Student: The target is a DHHA1 domain-containing protein from Candidatus Saccharibacteria: MWRLVALLETYPDGKLTARLRGNLPIADTVAGYFGGGGHPYAAGFRVYESYDEIVRELVTATDQALQEAEQG

The starting nanobody, numbered sequentially, is: EVQLVESGGGVVQPGGSLRLSCVASRIIVSESNMAWYRQTPGNQRDWLATISSSGLPLYADSVKGRFTVSRDNAKNTVYLQMNSLRPEDTALYYCRDATTNYWGQGTLVTVSS

The predicted pose of the binder on its target:
Amino acid sequence: MWRLVALLETYPDGKLTARLRGNLPIADTVAGYFGGGGHPYAAGFRVYESYDEIVRELVTATDQALQEAEQG
Amino acid sequence: EVQLVESGGGVVQPGGSLRLSCVASRIIVSESNMAWYRQTPGNQRDWLATISSSGLPLYADSVKGRFTVSRDNAKNTVYLQMNSLRPEDTALYYCRDATTNYWGQGTLVTVSS
């Protein structure tokens, strides 16, 4: 089962936007690691980071958010 | 223009500690996603830690538990506390404002016996 899906859009000026959805209540937590927010099941953020950087960081952020949810 | 000035690098023995500072101007660190990277010769910059505008820290697995990112909003400064340093932590350490994509010039950390 998927836990979190990220829809990433990149722009010519270097901006990247992310829209997060999941079947666990971690989307706003994950978005918070990048200065964003929203609803526990649907959130987003905007940064000036590359696609490759964000994919790597999102994996880490999702793992951390899942660990925190398991401990709480 | 944004300026980020790193300091605190130096030579330290394995197992030692260092605290890096990144003083920012023309941005407010508490409204930005501030990150630390490092680079060794011949390699791309490697992400280490981010402290978001929300104040939430995130760490790469390679440094989790040893490094702590924090900030002092009154001084407009971001810190990287590095403990239990290893020779493989030897690198040039960079501060980055990922919200506006500015980089500092770096501070050198050498871990050697």

Tutor: Every structure and binding effect we discuss is computed rather than measured.

Student: What happens to binding in the nanobody variant with Ser52Tyr and Ala98Asn?

Tutor: It likely goes down. Ser52 in CDR2 originally hydrogen-bonds to the target's Gly32 backbone and rests against its Tyr33, while Ala98 in CDR3 pairs backbones with target Tyr48. A bulky tyrosine may not fit serine's place, but the variant cannot be positioned reliably, so its contacts are unknown.

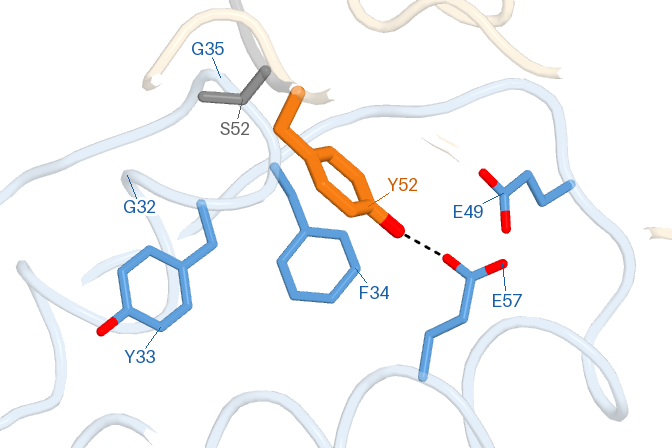
Ser52Tyr, with the old side chain gray and the new orange, beside target Gly32, Tyr33 and Phe34 in blue. Each close-up shows one of several predicted models, with close polar atoms joined by dashes; the text follows the consensus of the predictions, so the two can differ.

Student: Are Thr50Trp, Leu56Ala and Pro57Phe together neutral for binding?

Tutor: No, they're predicted to be detrimental. In the starting CDR2, Thr50 grazes target Tyr33, Leu56 covers target Gly32 and Tyr33, and Pro57's backbone hydrogen-bonds to target Gln64. Adding large rings while trimming leucine could spoil that fit, though no dependable arrangement emerges.

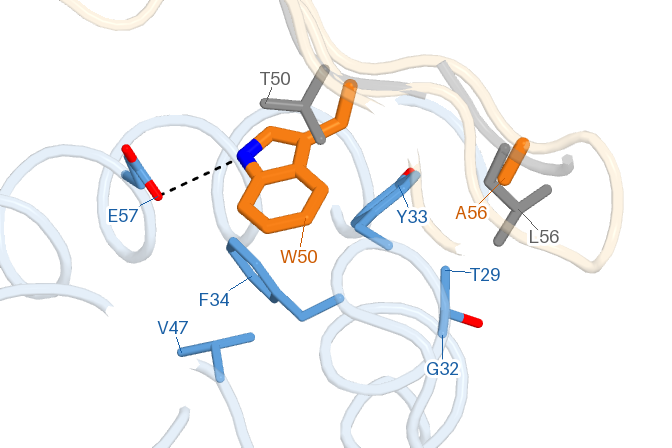
Thr50Trp and Leu56Ala near target Gly32, Tyr33 and Phe34.

Student: Does Arg96Asp with Thr100Val sacrifice binding strength?

Tutor: Yes, predicted strength falls. In CDR3, Arg96 forms a salt bridge with target Glu53, and Thr100 only brushes target Tyr48. The new placement is uncertain, but aspartate would put a negative charge near an acidic partner.

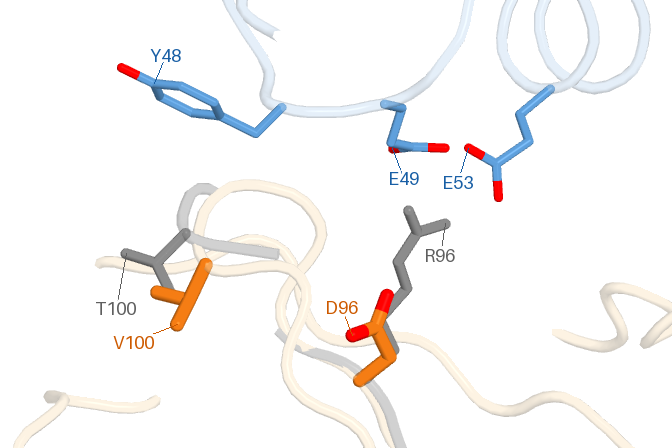
Arg96Asp and Thr100Val, overlaid on the earlier pose, near target Tyr48, Glu49 and Glu53.

Student: What happens with Asn33Ser, Ser54Thr and Arg96His?

Tutor: Binding likely drops. Asn33 in CDR1 starts out hydrogen-bonded to the target's Phe34 backbone, while Ser54 makes little contact. Serine at 33 may be too short, and a mostly uncharged histidine is a poor substitute in Arg96's salt bridge. Without a trustworthy complex, both remain guesses.

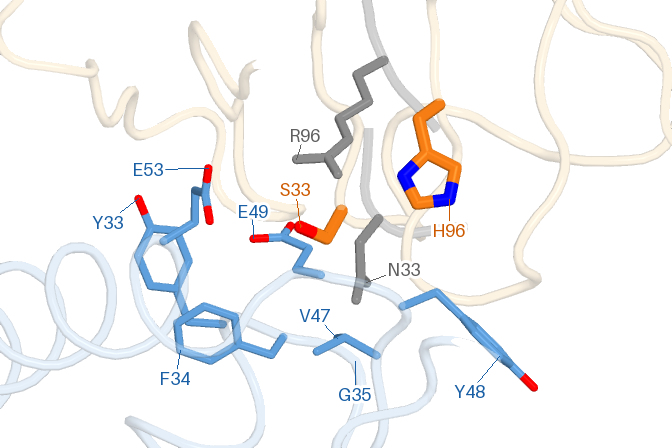
Asn33Ser and Arg96His near target Phe34, Glu49 and Glu53.

Student: Is Leu58Tyr with Ala98Leu a neutral change?

Tutor: No, it's expected to hurt. Leu58 in CDR2 nestles among the target's helical residues Tyr33, Thr60, Ala61 and Gln64, and Ala98 lies against target Glu49. Tyrosine might crowd the first site, and leucine offers no charge to the second, but their placement is unresolved. The starting design remains our baseline.

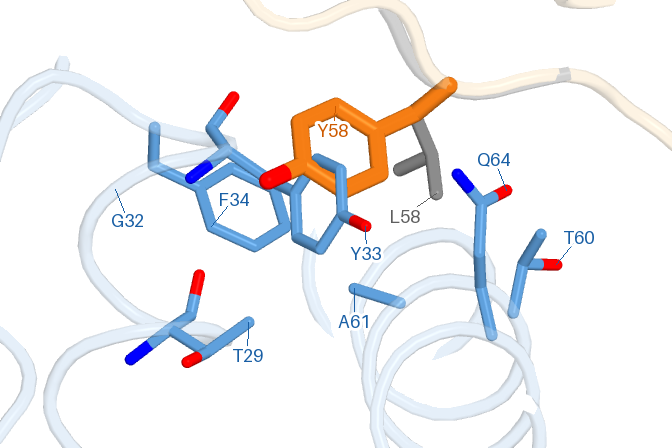
Leu58Tyr, overlaid on the earlier pose, near target Tyr33, Thr60, Ala61 and Gln64.

Student: Do Ser54Ala and Asn101Glu cost binding strength?

Tutor: No, predicted strength improves, and this becomes the baseline. Ala54 has no lasting contact, and Glu101 in CDR3 leans on target Tyr48 as asparagine did. Elsewhere, the binder's Asn33 moves its hydrogen bonding from the target's Phe34 backbone to those of Gly32 and Tyr33, and framework Tyr37 settles against target Glu49. The swapped residues' own contacts don't explain the gain.

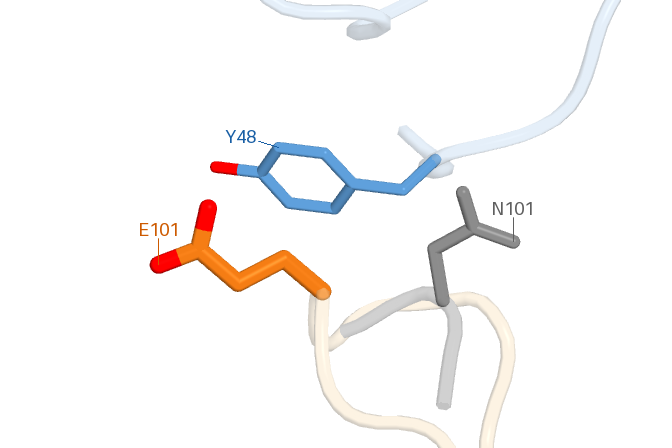
Asn101Glu beside target Tyr48.

Student: How does binding respond to Leu56Pro, Ala98Arg and Glu101Asn?

Tutor: It likely goes up, so all three enter the baseline. Arg98 keeps the backbone pairing with target Tyr48 and adds salt bridges to target Glu49 and Glu57. Pro56 sits against target Tyr33, which leucine had come to merely graze, and the restored Asn101 still meets target Tyr48. The binder shifts, letting Ser52 bond to the target's Gly32 and Tyr33 backbones. Matching the acidic patch plausibly helps, though no swap is isolated.

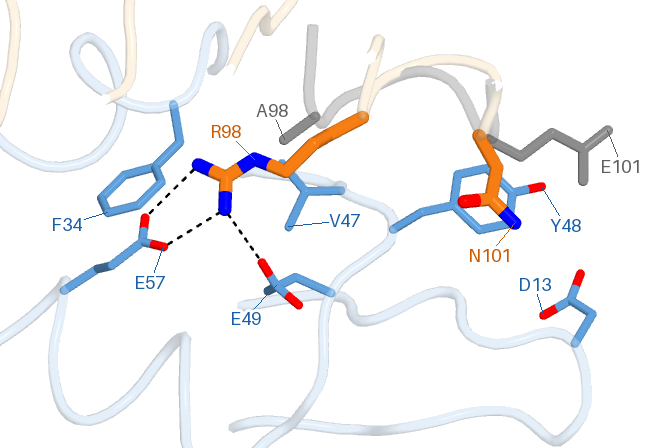
Ala98Arg and Glu101Asn near target Val47, Tyr48, Glu49 and Glu57.

Student: Is Thr50Ala with Leu58Val neutral?

Tutor: No, it's predicted to be strongly detrimental. Ala50 loses threonine's light touch on target Tyr33 and Glu57. Leu58 reached target Thr60 and Ala61, whereas valine keeps only Thr60. Shrinking both side chains may leave this face loosely packed.

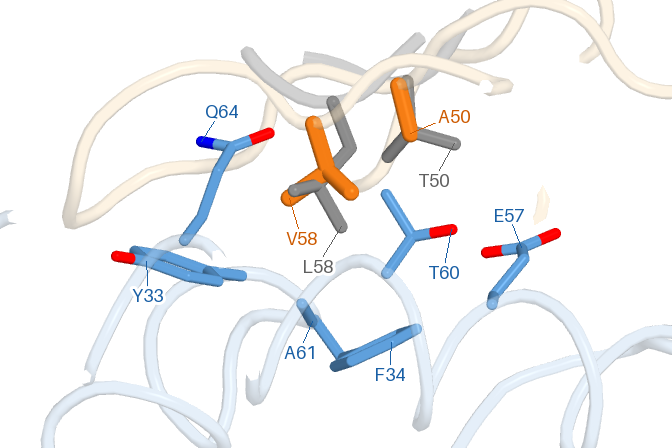
Leu58Val and Thr50Ala near target Tyr33, Glu57, Thr60 and Ala61.

Student: Does Leu58Val sacrifice strength when paired with Thr100Ile?

Tutor: Yes, modelled binding weakens. Val58 meets target Tyr33 and Thr60 but again misses Ala61. Ile100 only skims target Tyr48, as threonine did, so I suspect valine's shorter reach.

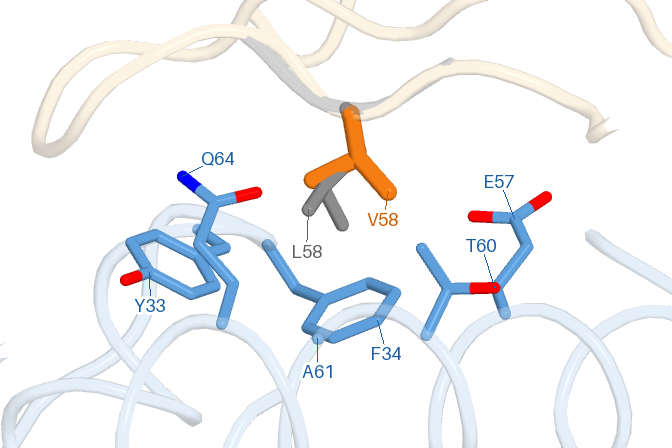
Leu58Val near target Tyr33, Thr60 and Ala61.

Student: What happens with Ser52Asn, Ser53Pro and Leu58Val?

Tutor: Binding likely falls sharply. The baseline's Ser52 hydrogen-bonds to the target backbone at Gly32, Tyr33 and Gly35, and asparagine retains only the Tyr33 bond. Pro53, like serine, hardly reaches target Gly35, and Val58 gives up target Ala61. A small hydroxyl may suit that stretch of backbone better than a longer amide.

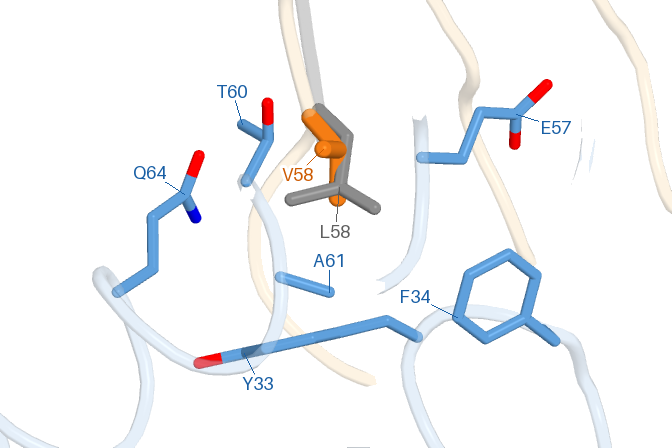
Leu58Val with target Tyr33, Phe34, Thr60 and Ala61.

Student: Are Ser52Asn and Ser53Pro neutral by themselves?

Tutor: No, they're computed to be detrimental, though less so. Asn52 bonds to the target's Tyr33 and Gly35 backbones but loses Gly32, and proline may restrict the binder's loop. The comparison suggests Leu58Val deepened the previous loss.

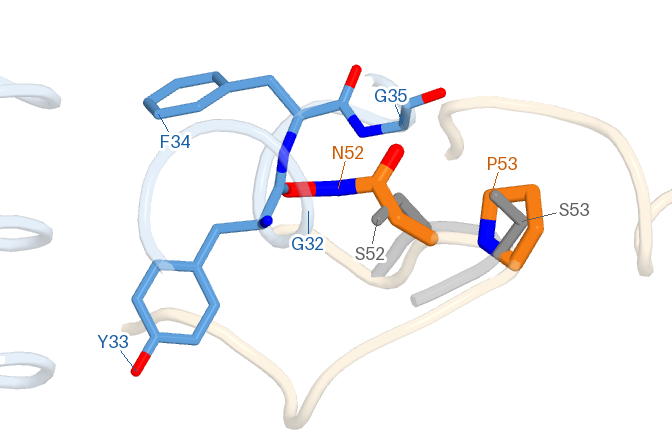
Ser52Asn and Ser53Pro beside target Gly32 through Gly35.

Student: Do Thr50Ala and Ser52Asn give up binding strength?

Tutor: Yes, the prediction is weaker. Here Asn52 keeps all of serine's backbone partners, so missing hydrogen bonds cannot be the whole story. Ala50 loses touch with the target, which might matter, but the contacts don't settle it.

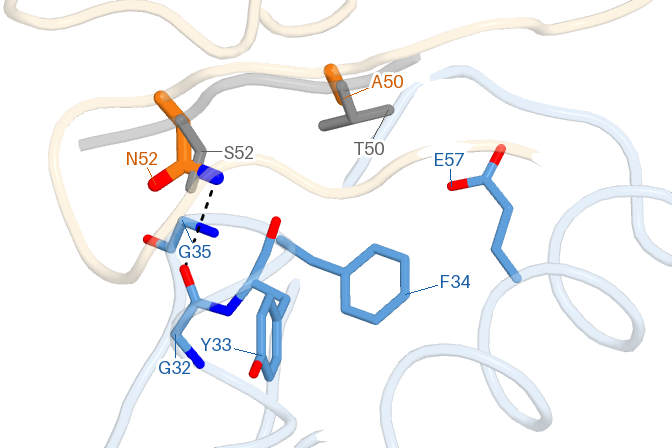
Ser52Asn and Thr50Ala near target Gly32, Tyr33, Gly35 and Glu57.

Student: What becomes of binding with Ser52Asn, Ser53Pro and Pro57Ile?

Tutor: It likely drops steeply. Ile57 gains a hydrogen bond from its backbone to target Gln64, but Asn52 bonds only to target Tyr33, and the binder's Ala54 comes off target Gly32. Since the other two swaps cost less by themselves, Pro57 may help hold CDR2 in shape.

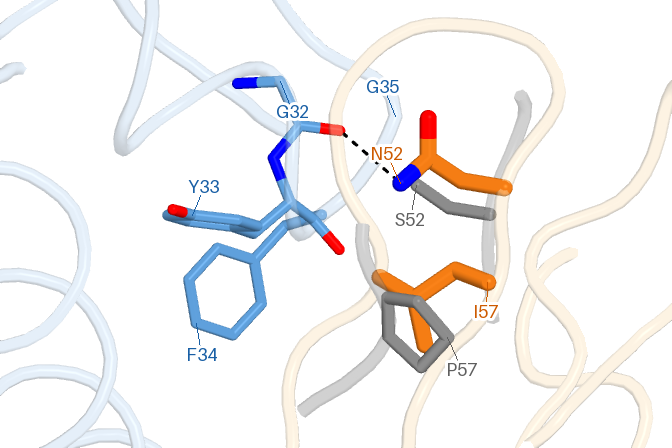
Ser52Asn and Pro57Ile with target Gly32 through Gly35.

Student: Is combining Thr50Ala, Ser52Asn and Leu58Val neutral?

Tutor: Yes, roughly neutral in the prediction, and the baseline stays. Asn52 trades serine's backbone bonds for one to target Glu57, Ala50 grazes that glutamate, and Val58 lies against it and target Thr60. The backbones of binder Ser53 and Ala54 now bond to that of target Tyr33. This rearrangement may compensate for swaps that fare poorly in other combinations.

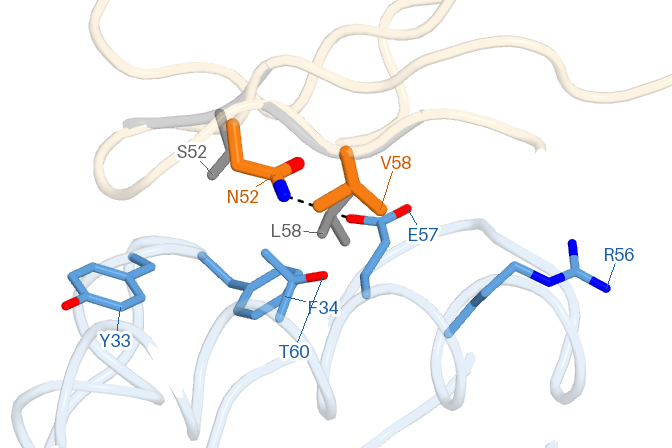
Leu58Val and Ser52Asn, with the old binder overlaid on the new pose, near target Tyr33, Glu57 and Thr60.

Student: Do Thr50Ile and Ala54Ser sacrifice strength?

Tutor: No, computed strength improves, and both join the baseline. Ile50 presses against target Phe34, whereas threonine made only glancing contacts. Ser54 keeps alanine's contact with target Gly32 and adds a hydrogen bond to its backbone. Hydrophobic packing and the restored hydroxyl could each contribute.

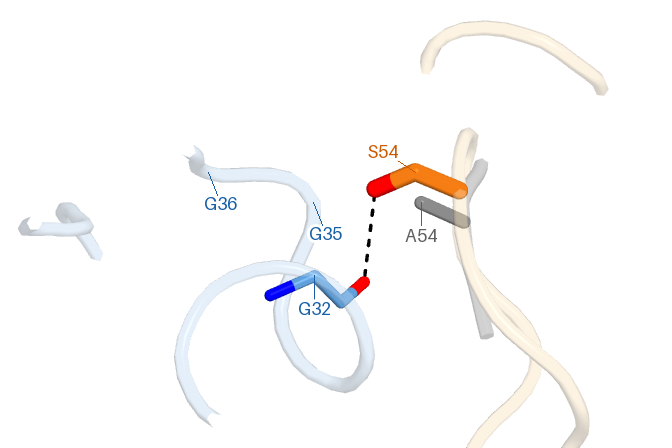
Ala54Ser near target Gly32, Gly35 and Gly36.

Student: What happens with Ile50Ala, Ser52Asn and Ser53Pro?

Tutor: Binding likely goes far down. Ala50 loses the packing against target Phe34, Asn52 lacks serine's bond to target Gly35, and Pro53 makes no stable contact. Hydrophobic and polar fit seem to suffer together.

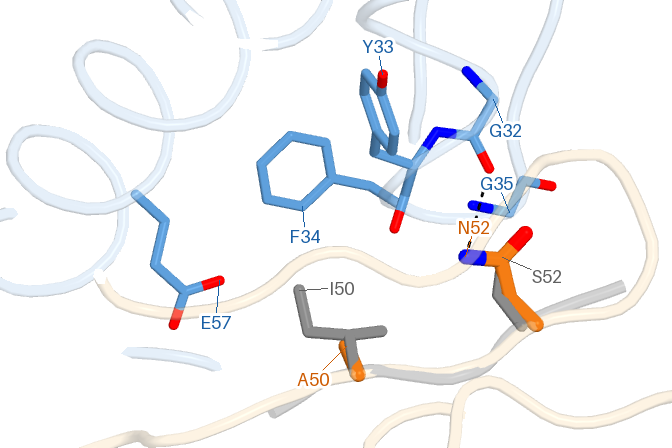
Ser52Asn and Ile50Ala near target Tyr33, Phe34 and Gly35.

Student: Are Asn33Leu, Ser54Asn and Pro56Leu neutral together?

Tutor: No, they're predicted to be very harmful. Leu33 touches target Phe34 and Val47, but its side chain cannot replace asparagine's hydrogen bond. Asn54 still bonds to target Gly32, and Leu56 still meets target Tyr33. However, the binder's Ser52 loses its bonds to target Tyr33 and Gly35, suggesting that the disturbance spreads.

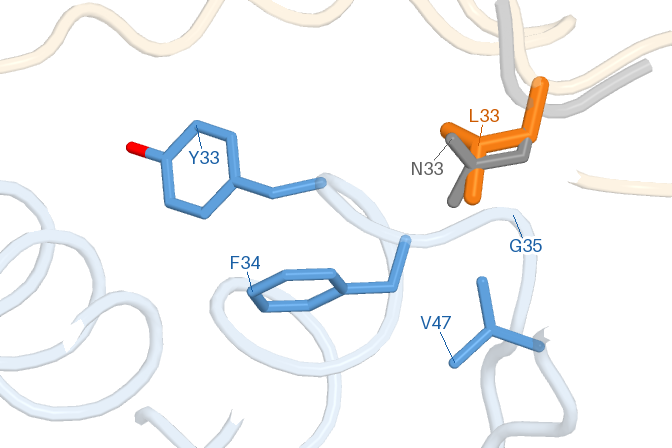
Asn33Leu near target Phe34 and Val47.

Student: Do Gly55Pro, Leu58Arg and Tyr59Phe cost strength?

Tutor: Yes, a large loss is expected. Gly55 and Tyr59 only skirt target Gly32 and Thr60, respectively, while Leu58 is tucked against the target's helices. Arginine would bring charge into that snug site, and proline could distort CDR2, but no reliable complex is available to tell.

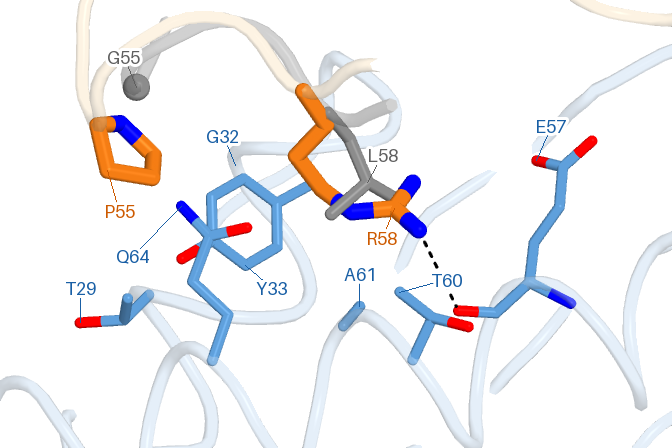
Leu58Arg and Gly55Pro near target Gly32, Tyr33, Thr60 and Ala61.

Student: Which design comes out best overall?

Tutor: The one carrying Thr50Ile, Leu56Pro and Ala98Arg, with positions 54 and 101 back at their starting residues. It is predicted to bind far better than the start, with moderate confidence in its interface.

Its sequence is: EVQLVESGGGVVQPGGSLRLSCVASRIIVSESNMAWYRQTPGNQRDWLAIISSSGPPLYADSVKGRFTVSRDNAKNTVYLQMNSLRPEDTALYYCRDRTTNYWGQGTLVTVSS

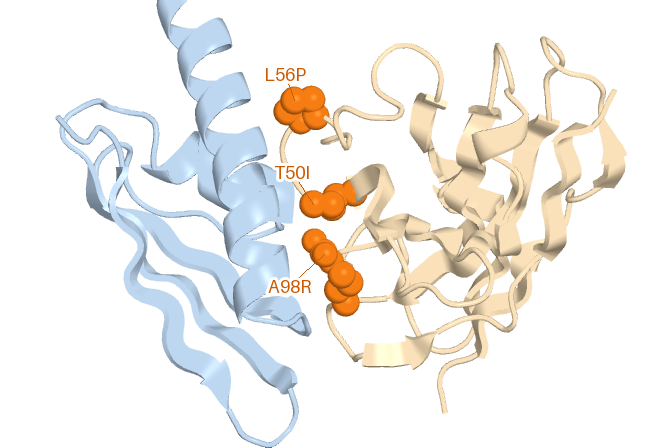
The final complex, with the target pale blue, the binder pale orange, and Ile50, Pro56 and Arg98 as orange spheres.

Student: So what does this target want from a binder?

Tutor: Along the target's backbone from Gly32 to Gly35, the predictions favor compact polar partners: the binder's Asn33, Ser52 and Ser54, although alanine also serves at 54. Around them they favor moderately sized nonpolar residues, with Ile50 on target Phe34, Pro56 on target Tyr33, and Leu58 reaching target Thr60 and Ala61.

For the acidic patch they favor positive charge. Arg96 ends up paired with target Glu49, and Arg98 with target Glu49 and Glu57. Framework Tyr37 and Trp47 also meet this patch, while Asn101 and the backbone of Arg98 hold target Tyr48.

They disfavor variants that remove Arg96 or Asn33, add bulky rings to CDR2, or put proline at 53 or 55, and usually those that shorten 50 or 58 or enlarge 52. Because the swaps come in groups, each preference may depend on its neighbors.